# Nanobody variants against an alphaproteobacterial nuclease

The target is a nuclease from Alphaproteobacteria, possibly a single domain of a larger protein. The site considered here spans strand residues and neighbouring loops and helices.

Target sequence: MMRGYVYILCNRKNGALYIGFTKSLYERVQEHKNKANPNSHTAQYDIDRLVYFETYDLIREALRREKQLKDWNRSWKIALIEKDNPEWQEITLDWRDLS

Starting nanobody (VHH): QVQLQESGGGLVQAGGSLRLSCTTSGFIGNVLRVSWFRQAPGEEREFVGAISRIFGRTYYADSVKGRFTISRDNAKNTFYLQMNSLKTEDTAVYYCAASNTYGVGETSESAYNYWGQGTQVTVSS

Computed backbone of the complex, before any changes:
Amino acid sequence: MMRGYVYILCNRKNGALYIGFTKSLYERVQEHKNKANPNSHTAQYDIDRLVYFETYDLIREALRREKQLKDWNRSWKIALIEKDNPEWQEITLDWRDLS
Amino acid sequence: QVQLQESGGGLVQAGGSLRLSCTTSGFIGNVLRVSWFRQAPGEEREFVGAISRIFGRTYYADSVKGRFTISRDNAKNTFYLQMNSLKTEDTAVYYCAASNTYGVGETSESAYNYWGQGTQVTVSS
């Protein structure tokens, strides 16, 4: 079964936000932290801290959600993060949680 | 995909305490929030409380706030509902439920994708 993940990165509390989709959340976050694409906006602005994610059993649902979140205004994105993560603590992934 | 199993229900006198457990198995990465709901005979299922798996934030219905506490043990993939100062109106079948999103508010049944079979709690006077 191939799962999809929608995630939000930031560079700091109340900082820049990046919304993405991936099939491999652990590896994608490591790629952001290692600046695997050094010319990307996220690499240039150090947007590499995972503060929110969602999982989906169907990839098309994750893609639909990613598009929805990208269309949201900033205050709605912040409210989504802060519902369970008001201090924007970085989520540390364990390979066992998302394998 | 995710399986939930409640345990710990039973008969208890009013004023007493009881702890329910909800053990999660399967793909635990899909479990971002766990909630407890309850249903008395002839009534709709009502929200009791919820906890987020990652950060452990808790939310409670007004009717149980101050008496019930939700906690987690991530190493055991188990969530607990500690019920204190029980009243006869707490008599119900208690269900645990799990969500893979932070979507619509945690009090709505539609926000939860996975459900246990329920465990009976009976509070006698």

All structures and outcomes below come from a structure prediction model rather than from measurement, so real binding may differ. Numbering runs sequentially along each chain and follows no antibody scheme. Each candidate is compared with the parent, the best design so far, and every mutation is in one of the binder's three recognition loops, CDR1 to CDR3.

## 1. Y102D

This mutation replaces Tyr102 in CDR3 with a short, acidic side chain. The starting design cannot be placed reliably on the target, so the tyrosine has no assignable contacts. The candidate is predicted to bind worse. Its placement is also uncertain, leaving no structural explanation, and the parent stays.

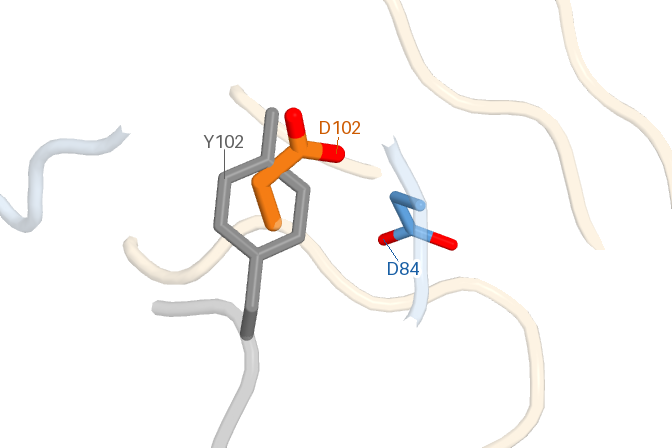
Y102D near target Asp84, with the old binder laid onto the new pose, the old side chain gray, the new one orange and the target blue. In every panel, a dashed line is a polar contact in that particular model; the text counts only contacts that most of the models share.

## 2. N100R+Y102N

In CDR3, Asn100 becomes a positively charged arginine and Tyr102 a small amide; neither has a known partner in the parent. The pair is predicted to be tolerated, with about the same standing. No dependable pose emerges, and the starting design remains the parent.

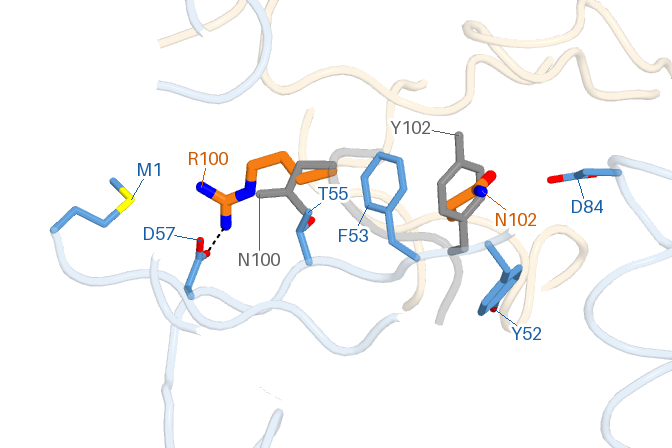
N100R+Y102N with target Tyr52, Phe53, Thr55, Asp57 and Asp84, the old binder laid onto the new pose.

## 3. G29N+Y102K

Gly29 in CDR1 gains an amide side chain while Tyr102 becomes lysine, again with no parent contacts to consult. The result is inferior by the score and is set aside. With the pose still unresolved, neither mutation can be singled out.

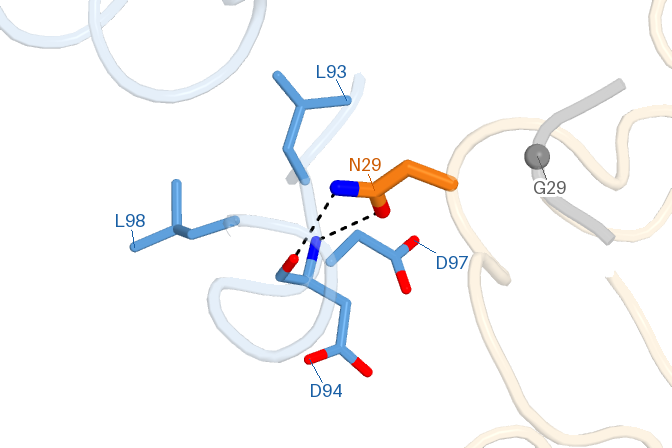
G29N with target Leu93, Asp94, Asp97 and Leu98.

## 4. G29L+S52M

Hydrophobic side chains replace Gly29 in CDR1 and Ser52 in CDR2, whose contacts are likewise undefined. This candidate is predicted to bind better and becomes the parent.

There is now a credible pose. Binder Leu29 rests against target Phe53, Asp97 and Leu98, and its backbone hydrogen-bonds to target Thr55. Binder Met52 lies against target Lys83 and Asp84. Covering nonpolar surface with leucine plausibly helps, but the two mutations arrive together and their effects cannot be separated.

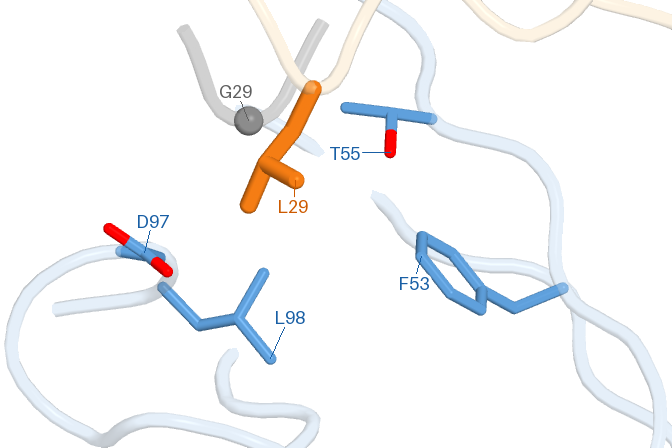
G29L with target Phe53, Thr55, Asp97 and Leu98.

## 5. N30S+N100F

Asn30 in CDR1, which touches target Thr55 and hydrogen-bonds to Asp57, becomes serine. Binder Asn100, hydrogen-bonded to the backbone of target Thr55, becomes phenylalanine. Together they are predicted to weaken binding and are dropped. The pose turns uncertain, perhaps because serine has less reach and a phenyl ring cannot replace the amide's hydrogen bond.

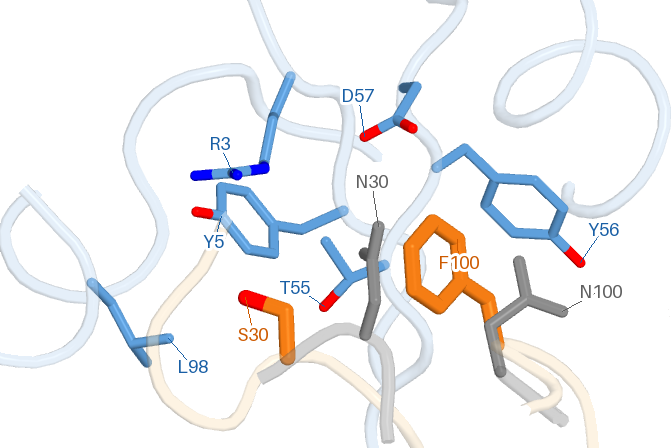
N30S+N100F with target Arg3, Tyr5, Thr55, Tyr56, Asp57 and Leu98.

## 6. M52K

Binder Met52, lying against target Lys83 and Asp84, becomes lysine, similar in length but charged. The mutation is predicted to be severely damaging, so methionine stays. No reliable pose remains. Although target Asp84 might seem a natural partner, repulsion from Lys83 or the cost of burying a charge may outweigh that attraction.

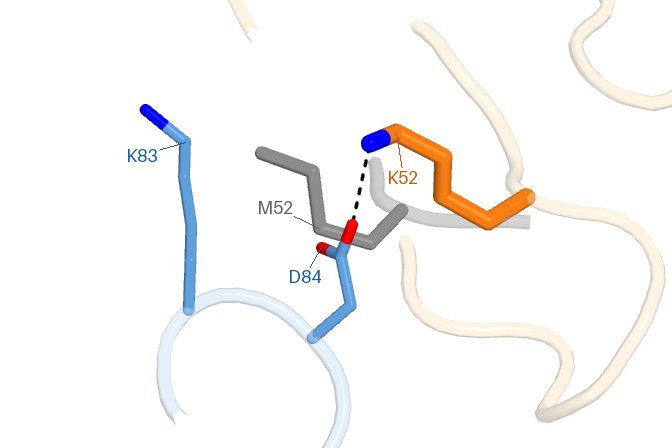
M52K with target Lys83 and Asp84.

## 7. F55S

Serine replaces Phe55 in CDR2, which contacts target Asp84, Asn85, Gln89 and Ile91 and makes a backbone hydrogen bond to Asp84. Predicted binding is far worse, and the parent is kept. The binder loses its defined placement, suggesting that the ring's broad cover of this target loop matters: serine has the same backbone but little surface to offer.

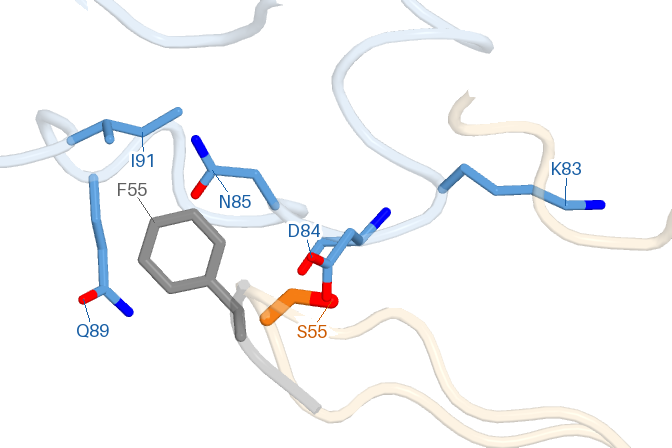
F55S laid onto the parent's pose, with target Lys83, Asp84, Asn85, Gln89 and Ile91.

## 8. I54K

Next door in CDR2, Ile54 sits against target Ile91, with its backbone hydrogen-bonded to target Asp84. Changing it to lysine is predicted to weaken binding greatly, and isoleucine is retained. The model cannot settle on a pose, probably because a charged group is a poor substitute in a contact between hydrocarbon side chains.

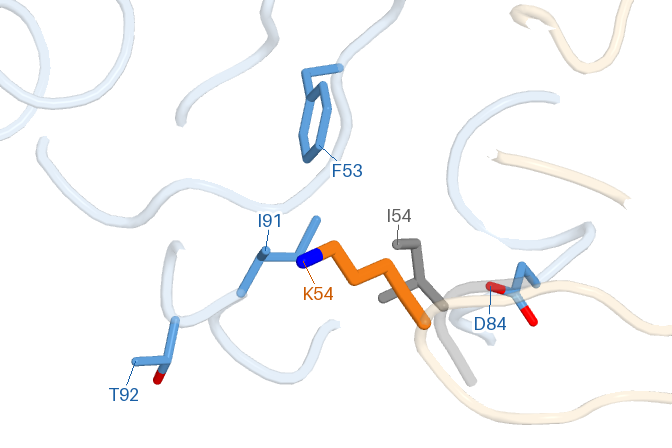
I54K with target Phe53, Asp84, Ile91 and Thr92.

## 9. Y102T+E106A

Two CDR3 residues shrink, Tyr102 to threonine and Glu106 to alanine. The tyrosine contacts target Tyr52, Lys83 and Asp84, hydrogen-bonding to the last, while the glutamate forms a salt bridge with target Lys83. The candidate is predicted to bind worse and is not kept. Its pose is unreliable, which could reflect the missing ring, the missing charge pair or both.

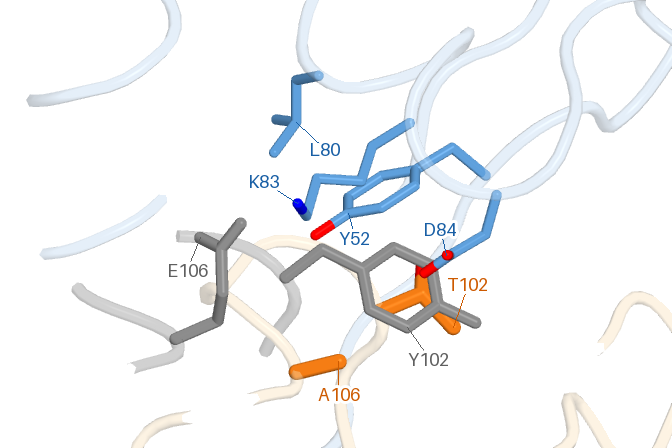
Y102T+E106A with target Tyr52, Leu80, Lys83 and Asp84.

## 10. M52Y

An aromatic ring replaces binder Met52 beside target Lys83 and Asp84. The change is predicted to be advantageous and is carried forward.

The tyrosine meets the same two residues. Elsewhere, binder Phe27 and Asn30 stop packing against target Thr55, and binder Thr101 loses a hydrogen bond to target Arg65. These contacts do not explain the gain.

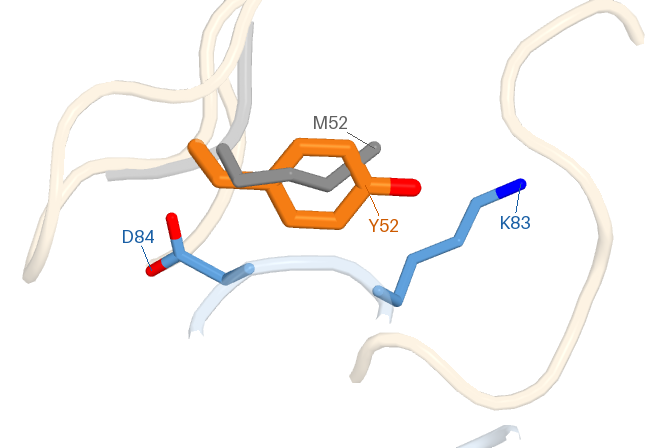
M52Y with target Lys83 and Asp84.

## 11. Y52K+T101M

Binder Tyr52, against target Lys83 and Asp84, becomes lysine. Thr101 in CDR3, which touches and hydrogen-bonds to target Glu54, becomes methionine. By the score this candidate is far inferior, and the parent stands. It has no trustworthy pose. Candidate 6 makes the lysine a suspect, though losing the threonine hydroxyl may contribute.

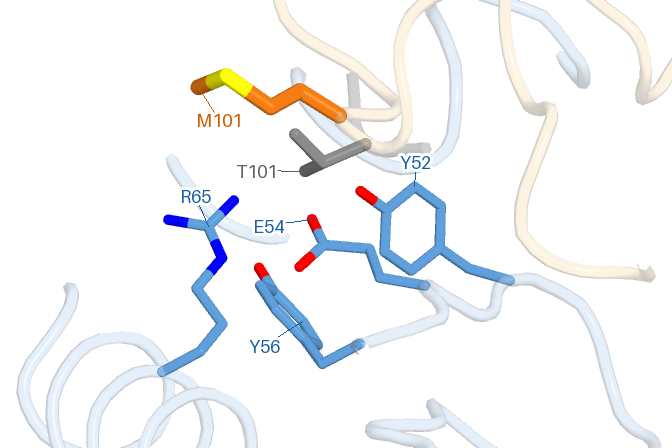
T101M laid onto the parent's pose, with target Tyr52, Glu54, Tyr56 and Arg65.

## 12. Y52A

Binder Tyr52 is cut back to a methyl group, removing the ring beside target Lys83 and Asp84. This is predicted to strengthen binding greatly, and the candidate becomes the parent.

Alanine touches only target Asp84, and the pose shifts. Binder Phe27 regains target Thr55, while binder Tyr102 gains contact with target Lys83 and a hydrogen bond to the backbone of Phe53. In exchange, binder Leu29 and Asn30 lose their hydrogen bonds to target Thr55, and Asn30 also loses one to target Asp57. A small side chain may let the loops settle differently. Size alone cannot be the rule, however, since tyrosine outranks methionine here.

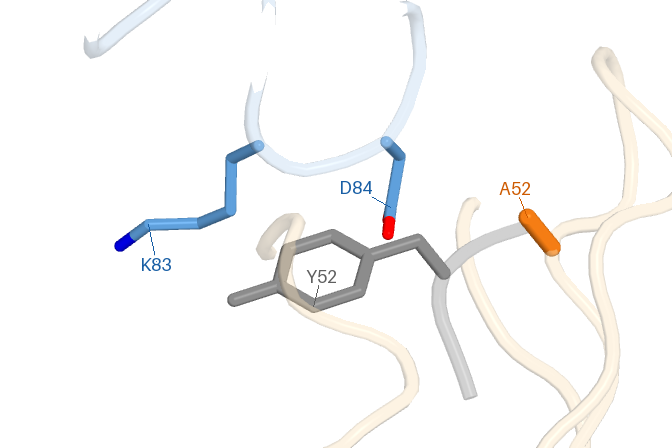
Y52A with target Lys83 and Asp84.

## 13. Y102N

Asparagine replaces binder Tyr102, which now contacts target Tyr52, Phe53, Lys83 and Asp84 and hydrogen-bonds to the Phe53 backbone. The mutation is predicted to be highly damaging and is discarded.

Asparagine reaches only target Tyr52 and Asp84. At target Thr55, binder Asn30 gains a hydrogen bond and binder Phe27 loses contact. The amide seems too short to do the ring's job. The same mutation is tolerated within candidate 2, possibly because that parent has no settled interface to lose.

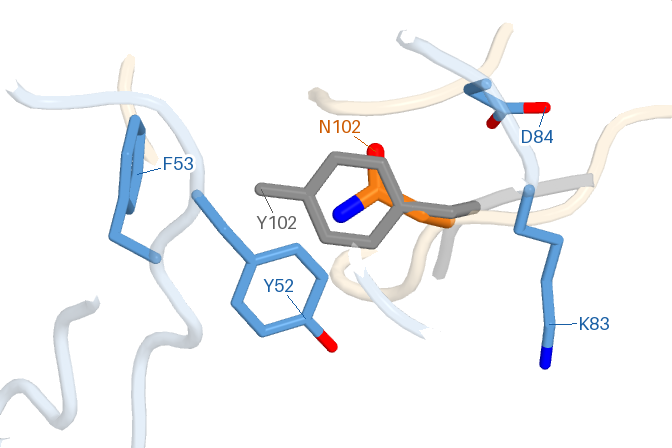
Y102N with target Tyr52, Phe53, Lys83 and Asp84.

## 14. L29T+F55Y

Binder Leu29, against target Tyr5, Phe53 and Asp97, becomes threonine. Binder Phe55, against target Asp84, Asn85 and Ile91, gains a hydroxyl. The pair is predicted to bind far worse, leaving the parent unchanged.

The tyrosine keeps the ring's contacts and adds a hydrogen bond to the backbone of target Val51. The threonine touches only target Leu98, and binder Phe27 parts from target Tyr5 and Thr55. Lost CDR1 packing looks the likelier cause, although neither mutation is tested alone.

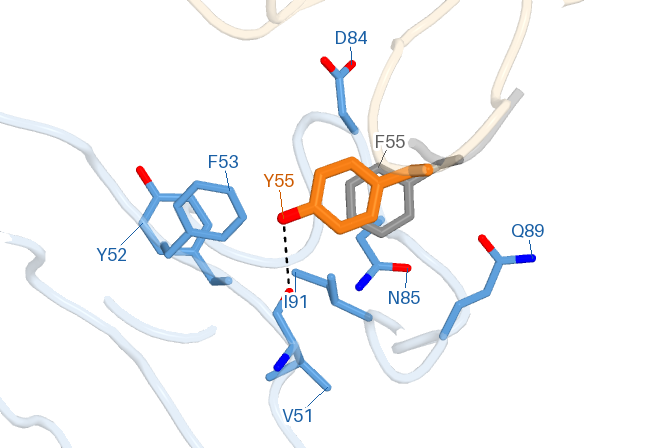
F55Y with target Val51, Phe53, Asp84, Asn85 and Ile91.

## 15. R33N

Arg33 in CDR1, which only grazes target Asp84, becomes asparagine. Binding is predicted to weaken sharply, so arginine stays.

Asparagine finds no lasting partner, and the pose moves. Binder Asn30 gains hydrogen bonds to target Thr55 and Asp57, but binder Phe27 leaves Thr55. Target Phe53 loses both its contact with binder Ile54 and its backbone hydrogen bond with binder Tyr102. Arginine may support the loops' arrangement or offer favorable charge near target Asp84.

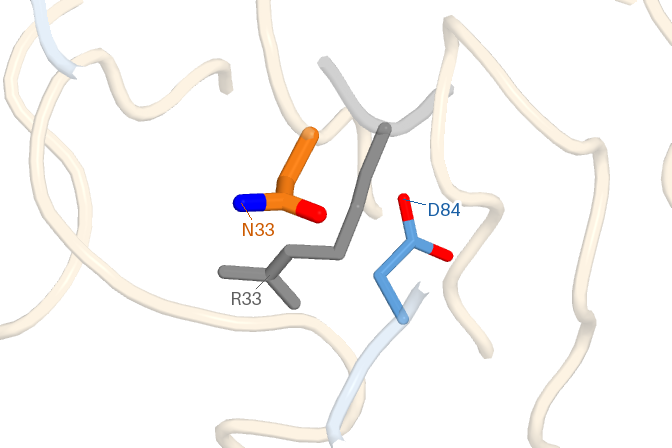
R33N with target Asp84.

## 16. G105D

Gly105 in CDR3, which makes no persistent contact with the target, becomes aspartate. The candidate is far inferior by the score and is not adopted. Its placement is uncertain, and direct contacts offer no explanation. The loop may need a backbone shape that glycine adopts easily, or may not accommodate the added charge.

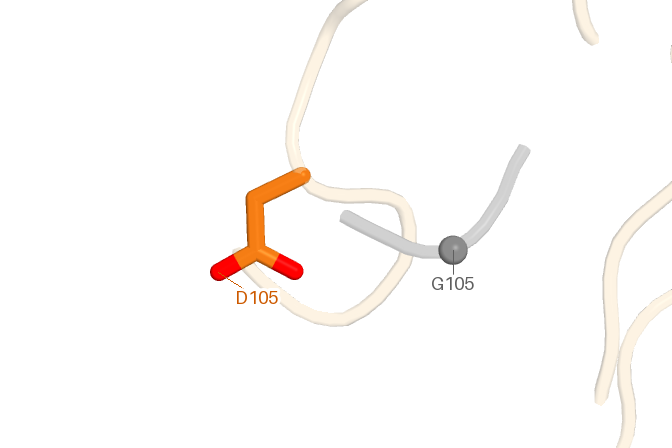
G105D laid onto the parent's pose, with no target residue close enough to draw.

## The resulting design and what the target favors

Candidate 12 is the best overall. It differs from the start by G29L+S52A, is predicted to bind far better and has a confidently modelled interface.

Final sequence: QVQLQESGGGLVQAGGSLRLSCTTSGFILNVLRVSWFRQAPGEEREFVGAIARIFGRTYYADSVKGRFTISRDNAKNTFYLQMNSLKTEDTAVYYCAASNTYGVGETSESAYNYWGQGTQVTVSS

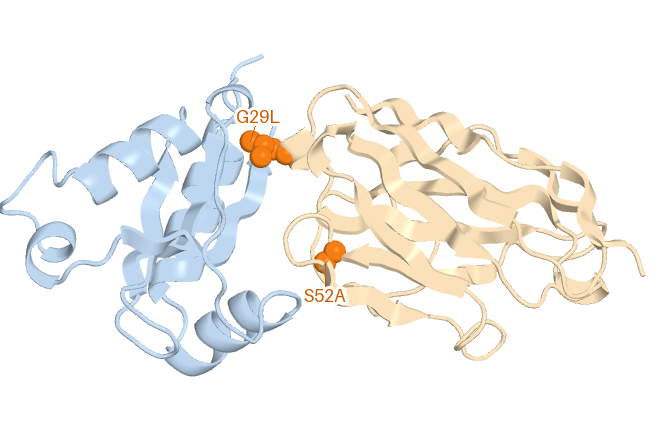
The whole final complex, with the target pale blue, the binder pale orange and the side chains changed by G29L+S52A as orange spheres.

The predictions favor hydrophobic and aromatic side chains across the target's strands and adjoining loops. In CDR1, Phe27 covers target Arg3, Tyr5 and Thr55, while binder Leu29 and Leu32 meet target Phe53. In CDR2, Ile54 and Phe55 share target Ile91. In CDR3, Tyr102 supplies a large ring and a hydrogen bond to the target backbone.

Target Asp84 is the other focus. Binder Ala52, Phe55, Arg57 and Tyr102 surround it, and the backbones of binder Gly103 and Val104 hydrogen-bond to it. Alanine is the most favored residue tried at binder position 52.

The predictions argue against lysine at binder positions 52 and 54, and against small polar replacements for Phe55, Tyr102 and probably Leu29. They also favor keeping binder Arg33 and Gly105, even though these make little or no direct contact with the target.